The binder, a nanobody, covers a mostly helical patch on a bacterial nucleotidyltransferase, where small and hydrophobic residues lie among polar and acidic ones.

Target sequence: MNDPDIRWMQRCKHFNQAFAQLKAAVELAEQRPLSKLEGQGLIQAFEYTHELAWKTLKDFLENRGVQNIYGSKDATRIAFRTGLIKNGEIWMDMIVSRNLTSHTYNEATAAQITSAILGAYFTEFAMLRAKLESLRQEESS

Starting nanobody: QLQLVESGGGLVQAGGSMRLSCAASRNVKYYIMGWHRQAPGKQRELVAKISLDSTDYADSVKGRFTISRDNTKNTVYLQMNSLKVEDTAVYYCAAKYFIGADPYWGQGTQVTVSS

Computed backbone of the complex, before any changes:
């Protein structure tokens, strides 16, 4: 099948766009402390990037014949077992952080989520982006 | 593996001040850092935590204790002012790389407040 028509590859393009926005916010945070508004933007970029990441993993696994993938926890567990992600514990922690952001949260909680994004989650998304690009190239060759 | 070494504990009279230090074996800029304490016969309790520049304190120490960090030295501090006999405990430095991680713990430093 052509690259543009394969569902996981189409979703991967959206993941790459979200990742680029997250990367820009991460790079700003590495230069200076973020304002409160910028911190909210970083967390929102994380939320969007994580949603597209696990849905891309789900689409890829379904393309490979995996069935019964229900939600981000299933996609994460199977992606870890199959080697698509290496640090399953960090990916499960993203789900914890995503749940925290779906409720009202204070500045202390926002700082913890921001610290985890900058220190742990961003690297995992970068590794996934590189893995997905490698898999896309295998499909095109 | 991250190693944490506390220092600065000892004996101090009530009303006094003391500063604890926690030296980390690597860069901890993005770690959630904290101080916990355990008094004899009691469970370990959170005293203070810091994530980036955001701090949080237990009610029992608010206004008296200040947590801070120096990322160039990979060190976290606990400034303890207006010490009370109730502050007597072993103080432990803790570090978490992400929210759900098991903490790395230091071995602790004894703080004894005499009346």
């Amino acid at each position: 099948m052509n690259d543009p028509d394969i569902r996981w590859m189409q979703r991967c393009k959206h993941f790459n766009q979200a990742f680029a926005q997250l990367k820009a916010a991460v790079e700003l945070a590495e230069q200076r402390p973020l304002s409160k508004l910028e911190g909210q933007g970083l967390i929102q970029a994380f939320e969007y990037t994580h949603e597209l990441a696990w849905k891309t993993l789900k689409d890829f696994l379904e393309n490979r014949g995996v069935q019964n993938i229900y939600g981000s926890k299933d996609a994460t567990r199977i992606a870890f077992r199959t080697g698509l992600i290496k640090n399953g514990e960090i990916w499960m922690d993203m789900i914890v952080s995503r749940n925290l952001t779906s409720h009202t949260y204070n500045e202390a909680t926002a700082a913890q989520i921001t610290s985890a994004i900058l220190g742990a989650y961003f690297t995992e998304f970068a590794m996934l982006r590189a893995k997905l690009e490698s898999l896309r190239q295998e499909e095109s060759s | 593996q991250l190693q944490l070494v506390e220092s600065g504990g000892g004996l101090v009279q009530a009303g006094g001040s003391m500063r604890l230090s926690c030296a980390a074996s690597r860069n901890v800029k993005y770690y959630i850092m904290g101080w916990h304490r355990q008094a004899p016969g009691k469970q370990r309790e959170l005293v203070a935590k810091i994530s980036l520049d955001s701090t949080d304190y237990a009610d029992s120490v608010k206004g008296r204790f200040t947590i801070s960090r120096d990322n160039t030295k990979n060190t976290v501090y606990l400034q303890m002012n207006s010490l009370k006999v109730e502050d007597t405990a072993v103080y432990y430095c803790a570090a978490k790389y992400f929210i759900g991680a098991d903490p790395y713990w230091g071995q602790g430093t004894q703080v004894t407040v005499s009346s």

Every structure and effect on binding described here is computed rather than measured. Residues are numbered sequentially along each chain, not by an antibody scheme. Each design makes one substitution in the working design, the best so far, and is compared with it.

## Design 1: position 98

Q: What does Phe98→Arg do in the binder's CDR3 loop?

A: It is expected to reduce affinity. Phe98 rests against target Glu89, Ile90 and Asp93, whereas arginine yields no reliable binding arrangement. Despite the acidic neighbours, a positive charge seems a poor replacement for the ring.

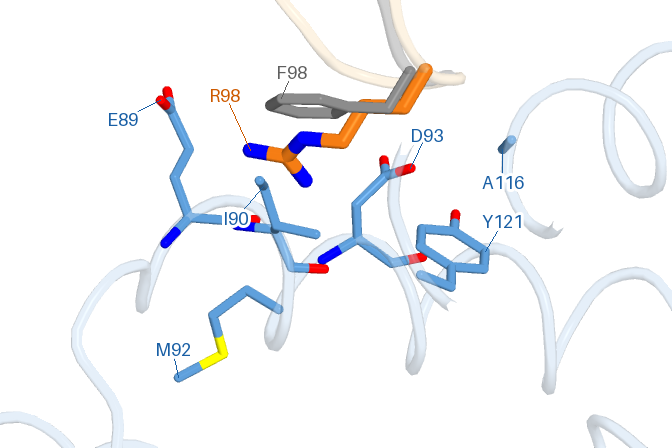
Phe98→Arg overlaid on the earlier pose, with the old side chain gray, the new one orange, and target residues including Glu89, Ile90 and Asp93 blue. These views use one predicted model apiece and draw its polar contacts as dashes; the text counts only contacts that most of the models share.

## Design 2: position 98

Q: How does Phe98→Tyr compare?

A: Computed binding goes up, and Tyr98 joins the working design. It touches the same three target residues, so the contacts do not explain the gain, though a hydroxyl may suit these partly polar surroundings.

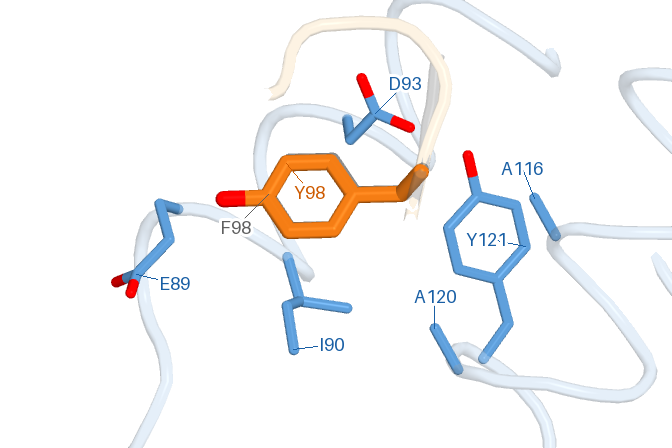
Phe98→Tyr beside target Glu89, Ile90 and Asp93.

## Design 3: position 30

Q: What follows from Tyr30→Trp in CDR1?

A: The design ranks far worse. Tyr30 lies against target Leu118 and Gly119, and its backbone hydrogen-bonds to Ser115. With tryptophan, the binder's placement becomes uncertain, perhaps because the wider ring fits poorly.

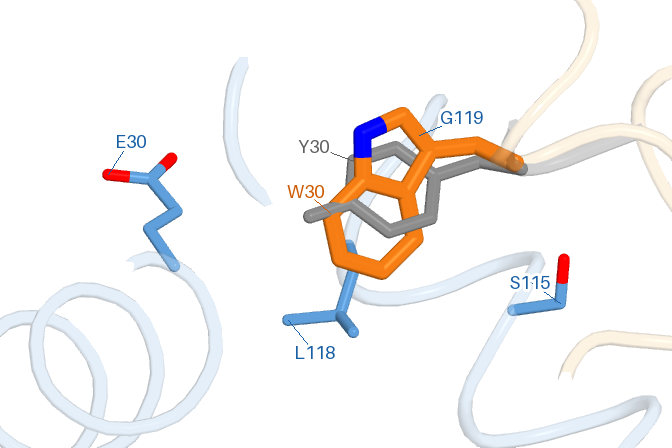
Tyr30→Trp overlaid on the earlier pose, near target Ser115, Leu118 and Gly119.

## Design 4: position 51

Q: What is the effect of Ser51→Trp in CDR2?

A: The modelled interface deteriorates sharply. Serine sits against target Ala111 and Gln112, while the variant finds no convincing way to bind. There is probably too little room for an indole.

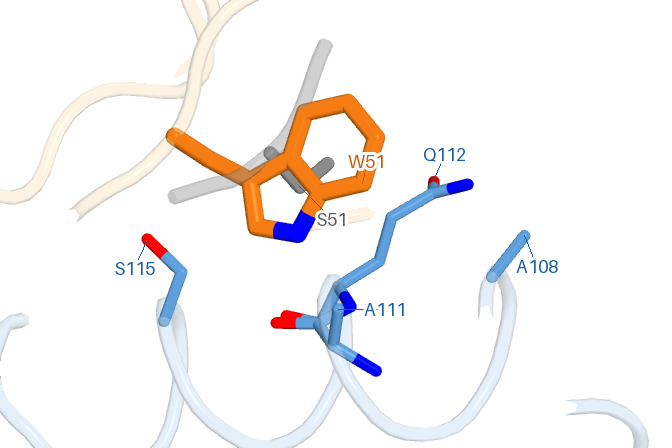
Ser51→Trp with target Ala108, Ala111, Gln112 and Ser115.

## Design 5: position 100

Q: How does Gly100→Val fare in CDR3?

A: Computed binding is essentially unchanged, so glycine stays. Valine keeps the backbone hydrogen bond to target Asp93 and adds packing against Asp93 and Val96. Extra contact need not make a better design.

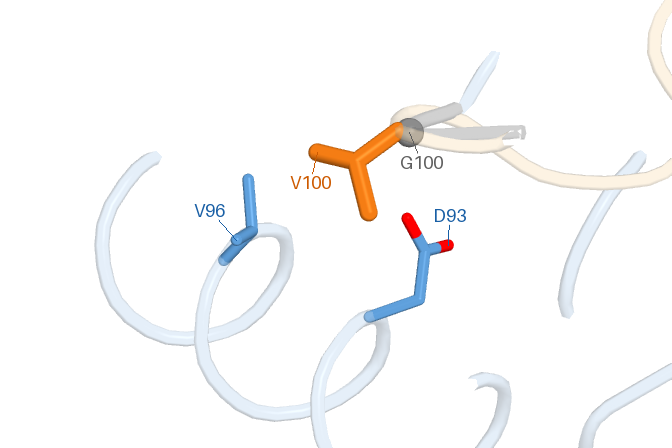
Gly100→Val beside target Asp93 and Val96.

## Design 6: position 30

Q: What happens with Tyr30→Val?

A: The predicted effect is strongly negative. The ring that covers target Leu118 and Gly119 is gone, and no dependable pose emerges. A short, branched side chain probably cannot span that surface.

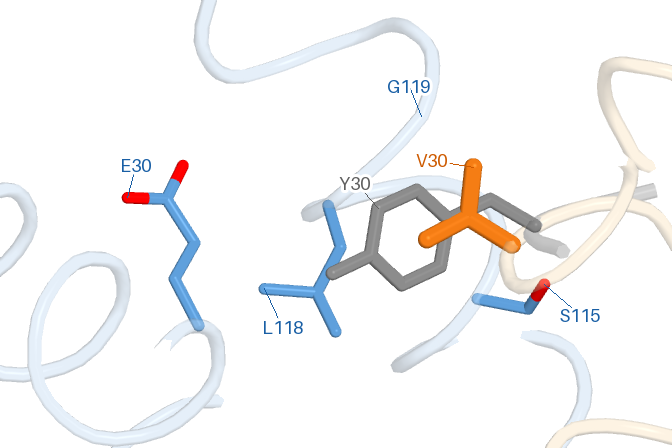
Tyr30→Val with target Glu30, Ser115, Leu118 and Gly119.

## Design 7: position 51

Q: Where does Ser51→Gln rank?

A: It ranks worse. The binder adopts a different pose, in which glutamine only grazes target Gly119 instead of meeting Ala111 and Gln112. The longer side chain may not fit the original site.

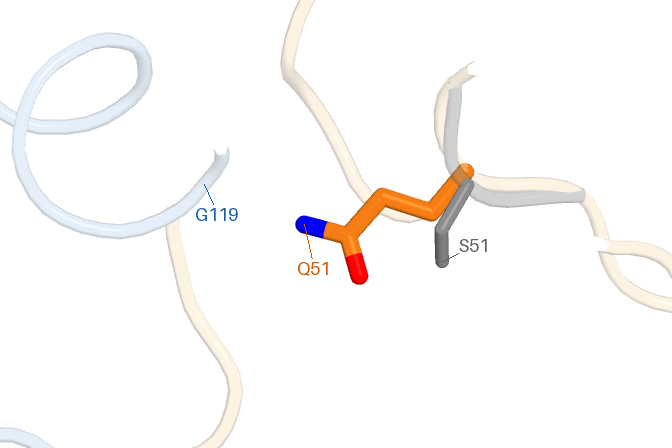
Ser51→Gln near target Gly119, with the old binder overlaid on the new pose.

## Design 8: position 99

Q: What does Ile99→Lys do in CDR3?

A: Computed binding goes down steeply. Isoleucine nestles against target Gln112 and Ile113 while its backbone hydrogen-bonds to Asp93. Lysine leaves the pose in doubt, plausibly because burying its charge is costly.

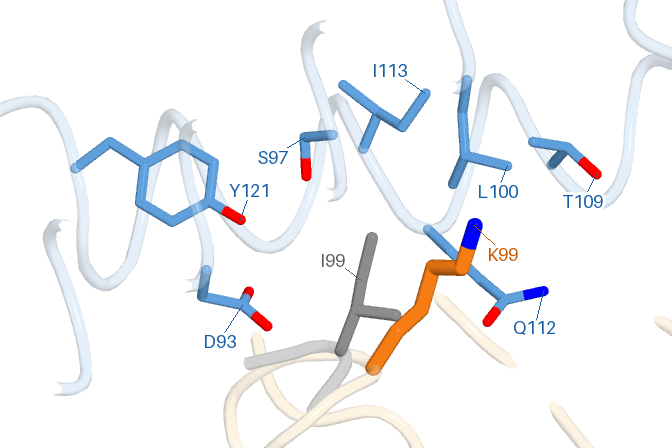
Ile99→Lys overlaid on the earlier pose, near target Asp93, Gln112 and Ile113.

## Design 9: position 52

Q: What comes of Leu52→Tyr in CDR2?

A: It is expected to enhance affinity greatly, and Tyr52 enters the working design. Leucine touches target Thr114 and Ser115. Tyrosine lies against Thr114 and Leu118 and reaches the backbone of target Leu34 with a hydrogen bond. Its own backbone bonds to Ser115, while binder Tyr30 loses its bond to that residue. The ring appears to combine packing with a well-placed polar tip.

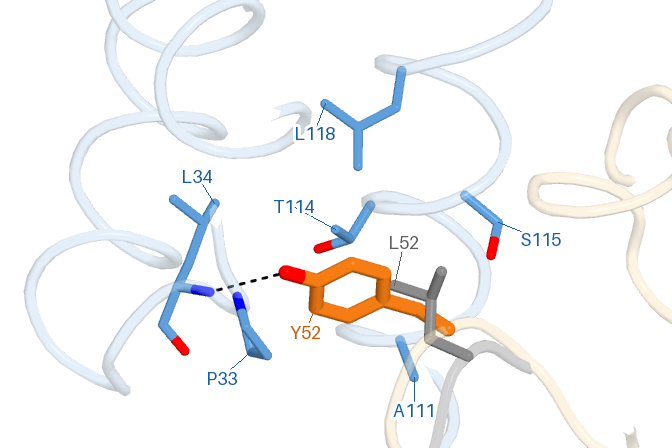
Leu52→Tyr among target Leu34, Thr114, Ser115 and Leu118.

## Design 10: position 97

Q: How does Tyr97→Trp fare in CDR3?

A: The predicted effect is negative. Tyrosine contacts target Ile90, Gly119 and Ala120 and hydrogen-bonds to the Gly119 backbone. Tryptophan still touches Gly119 and Ala120 but loses the bond and the Ile90 contact, which may explain the decline.

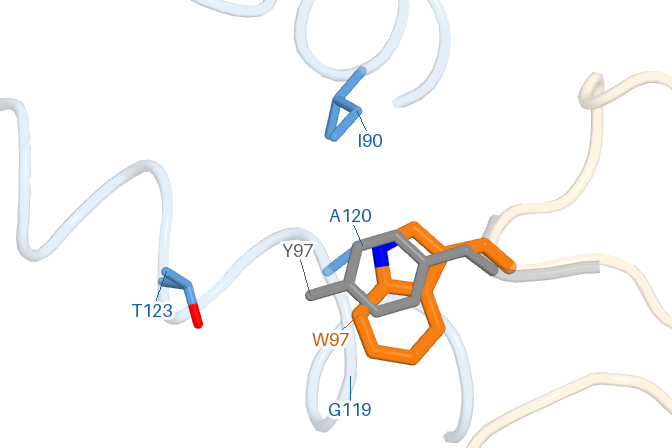
Tyr97→Trp beside target Ile90, Gly119 and Ala120.

## Design 11: position 52

Q: What follows from Tyr52→Glu?

A: The design ranks far worse. Tyrosine links target Leu34 with Thr114 and Leu118, but with glutamate the binder cannot be placed reliably. A shorter, charged group probably replaces neither the ring's packing nor its hydrogen bond.

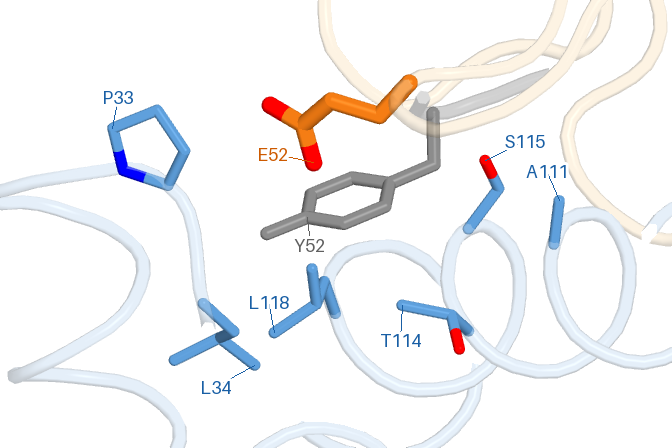
Tyr52→Glu overlaid on the earlier pose, near target Leu34, Thr114 and Leu118.

## Design 12: position 98

Q: What is the effect of Tyr98→Gln?

A: The modelled interface deteriorates greatly. In the working design, Tyr98 hydrogen-bonds to target Glu89 and rests on Glu89, Ile90 and Asp93. Glutamine instead meets Pro33 and Leu118 in another pose. Together with the arginine result, this suggests that the aromatic ring matters more than polarity.

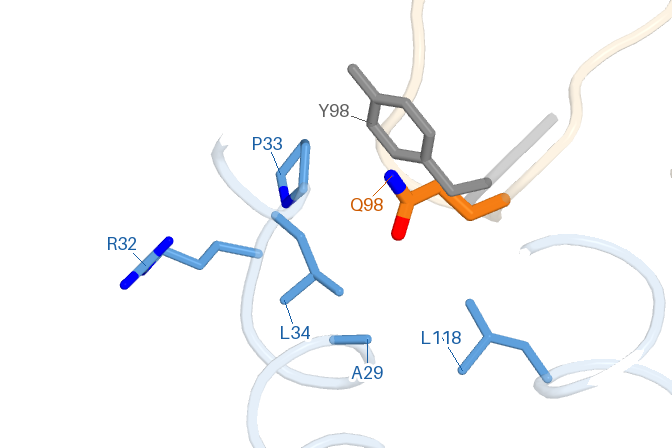
Tyr98→Gln near target Pro33 and Leu118, with the old binder overlaid on the new pose.

## Design 13: position 56

Q: What does Asp56→Glu do in CDR2?

A: The modelled interface improves, and Glu56 is carried forward. Aspartate makes no consistent contact with the target, whereas glutamate touches Ala108. The charge is the same, so the extra reach is the likely benefit.

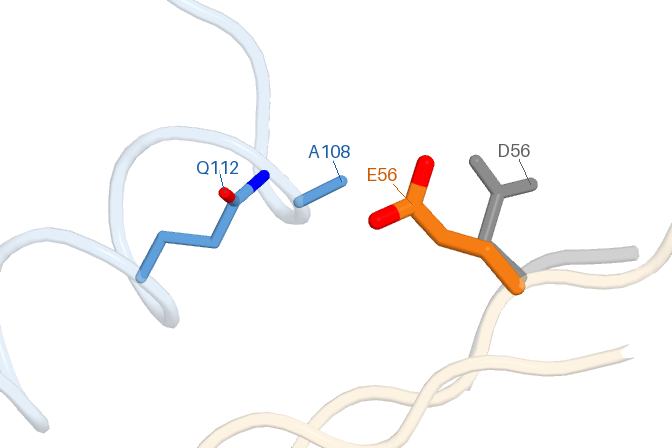
Asp56→Glu beside target Ala108 and Gln112.

## Design 14: position 30

Q: How does Tyr30→Arg compare?

A: It is expected to reduce affinity greatly. By now, binder Tyr30 hydrogen-bonds to target Glu30 and lies against Glu30, Leu118 and Gly119. Arginine still touches the latter two, forms a salt bridge with Glu30 and bonds through its backbone to Ser115, but binder Tyr97 loses contact with target Ile90. These contacts do not readily explain so large a drop.

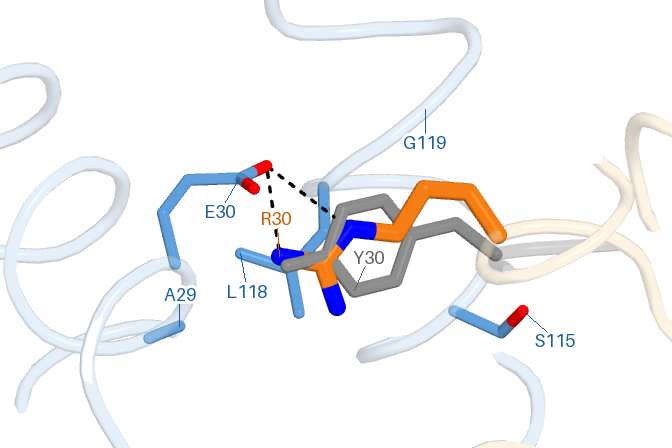
Tyr30→Arg with target Glu30, Ser115, Leu118 and Gly119.

## Design 15: position 52

Q: What happens with Tyr52→Phe?

A: Computed binding goes down sharply. Phenylalanine retains the contacts with target Thr114, Ser115 and Leu118 but neither bonds to nor touches Leu34. Binder Tyr97 and Tyr98 also lose their packing against target Ile90 and Glu89, respectively. Only a hydroxyl is removed, which suggests that its hydrogen bond helps seat the whole binder.

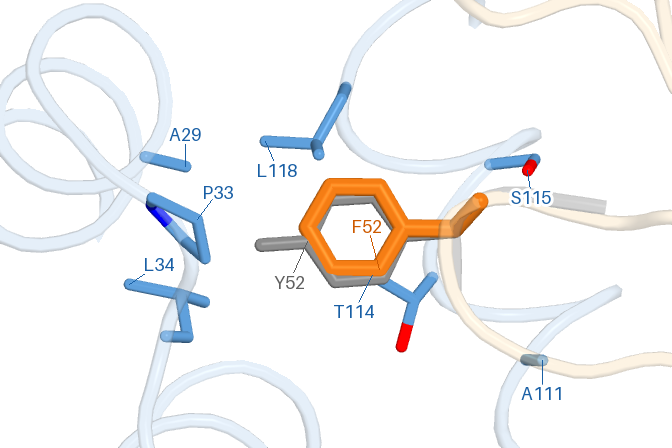
Tyr52→Phe among target Leu34, Thr114, Ser115 and Leu118.

## Design 16: position 51

Q: Where does Ser51→Asp rank?

A: It ranks far worse. The pose changes, and this position leaves target Ala111 and Gln112 for a salt bridge with Arg77 and a backbone hydrogen bond to Lys73. Every replacement tried here is larger than serine, pointing to limited space.

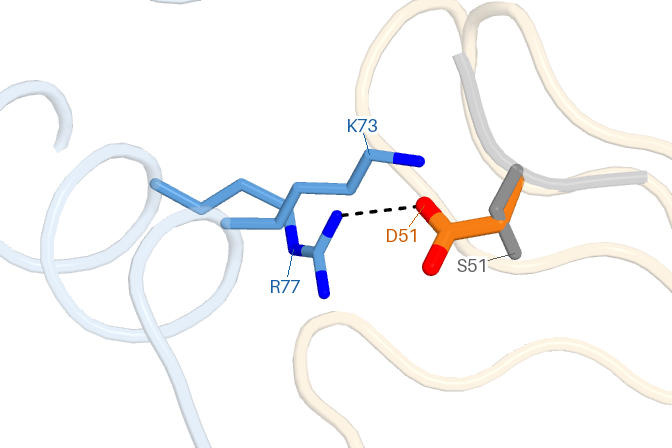
Ser51→Asp near target Lys73 and Arg77, with the old binder overlaid on the new pose.

## Design 17: position 99

Q: What comes of Ile99→His?

A: The predicted effect is strongly negative. Histidine keeps none of isoleucine's steady contacts with target Asp93, Gln112 and Ile113, and binder Tyr97 loses touch with target Ile90. As with lysine, a more polar side chain seems ill suited to this site.

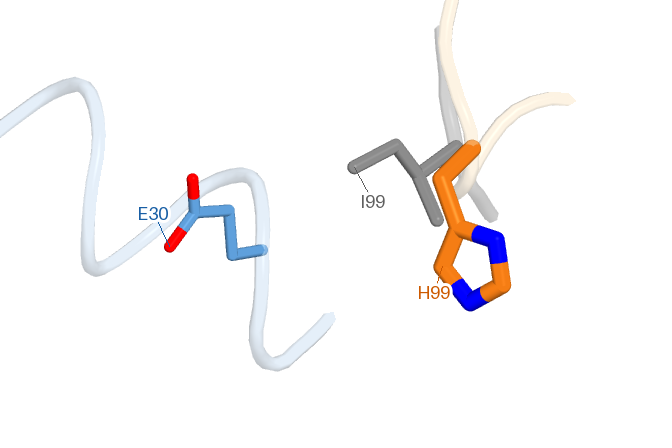
Ile99→His with target Glu30, showing the old binder overlaid on the new pose.

## The overall best

Design 13 is the best overall. It carries Phe98→Tyr, Leu52→Tyr and Asp56→Glu, ranks far better than the start, and has a confidently predicted interface.

Final nanobody: QLQLVESGGGLVQAGGSMRLSCAASRNVKYYIMGWHRQAPGKQRELVAKISYDSTEYADSVKGRFTISRDNTKNTVYLQMNSLKVEDTAVYYCAAKYYIGADPYWGQGTQVTVSS

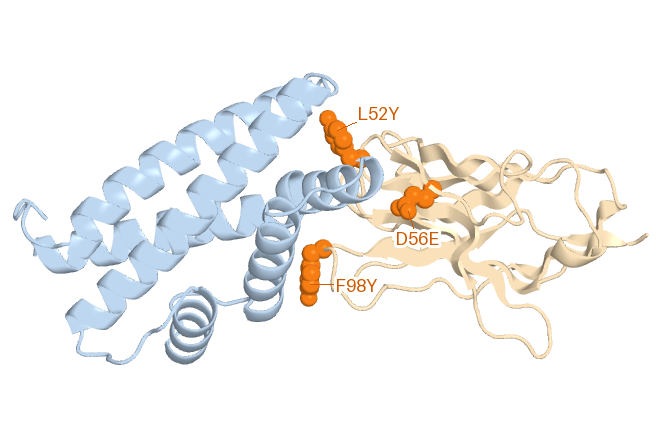
The whole final complex, with the target pale blue, the binder pale orange and the side chains that differ from the start as orange spheres.

## What this target wants

In CDR2, the predictions favor tyrosine at 52, with its ring against target Thr114 and Leu118 and its hydroxyl reaching the Leu34 backbone. They also favor a small serine at 51 and glutamate over aspartate at 56.

In CDR1 and CDR3, they favor tyrosines at binder positions 30, 97 and 98, which cover the target around Leu118, Gly119 and Ile90. Position 99 does best with hydrophobic isoleucine. The backbones at 99 and 100 hydrogen-bond to target Asp93, and 100 accepts either glycine or valine.

The predictions argue against enlarging Ser51, removing the Tyr52 hydroxyl, placing tryptophan at 30 or 97, shrinking Tyr30 to valine, or putting lysine or histidine at 99. They also disfavor trading the rings at 30, 52 and 98 for flexible polar or charged side chains, even where an opposite charge lies nearby.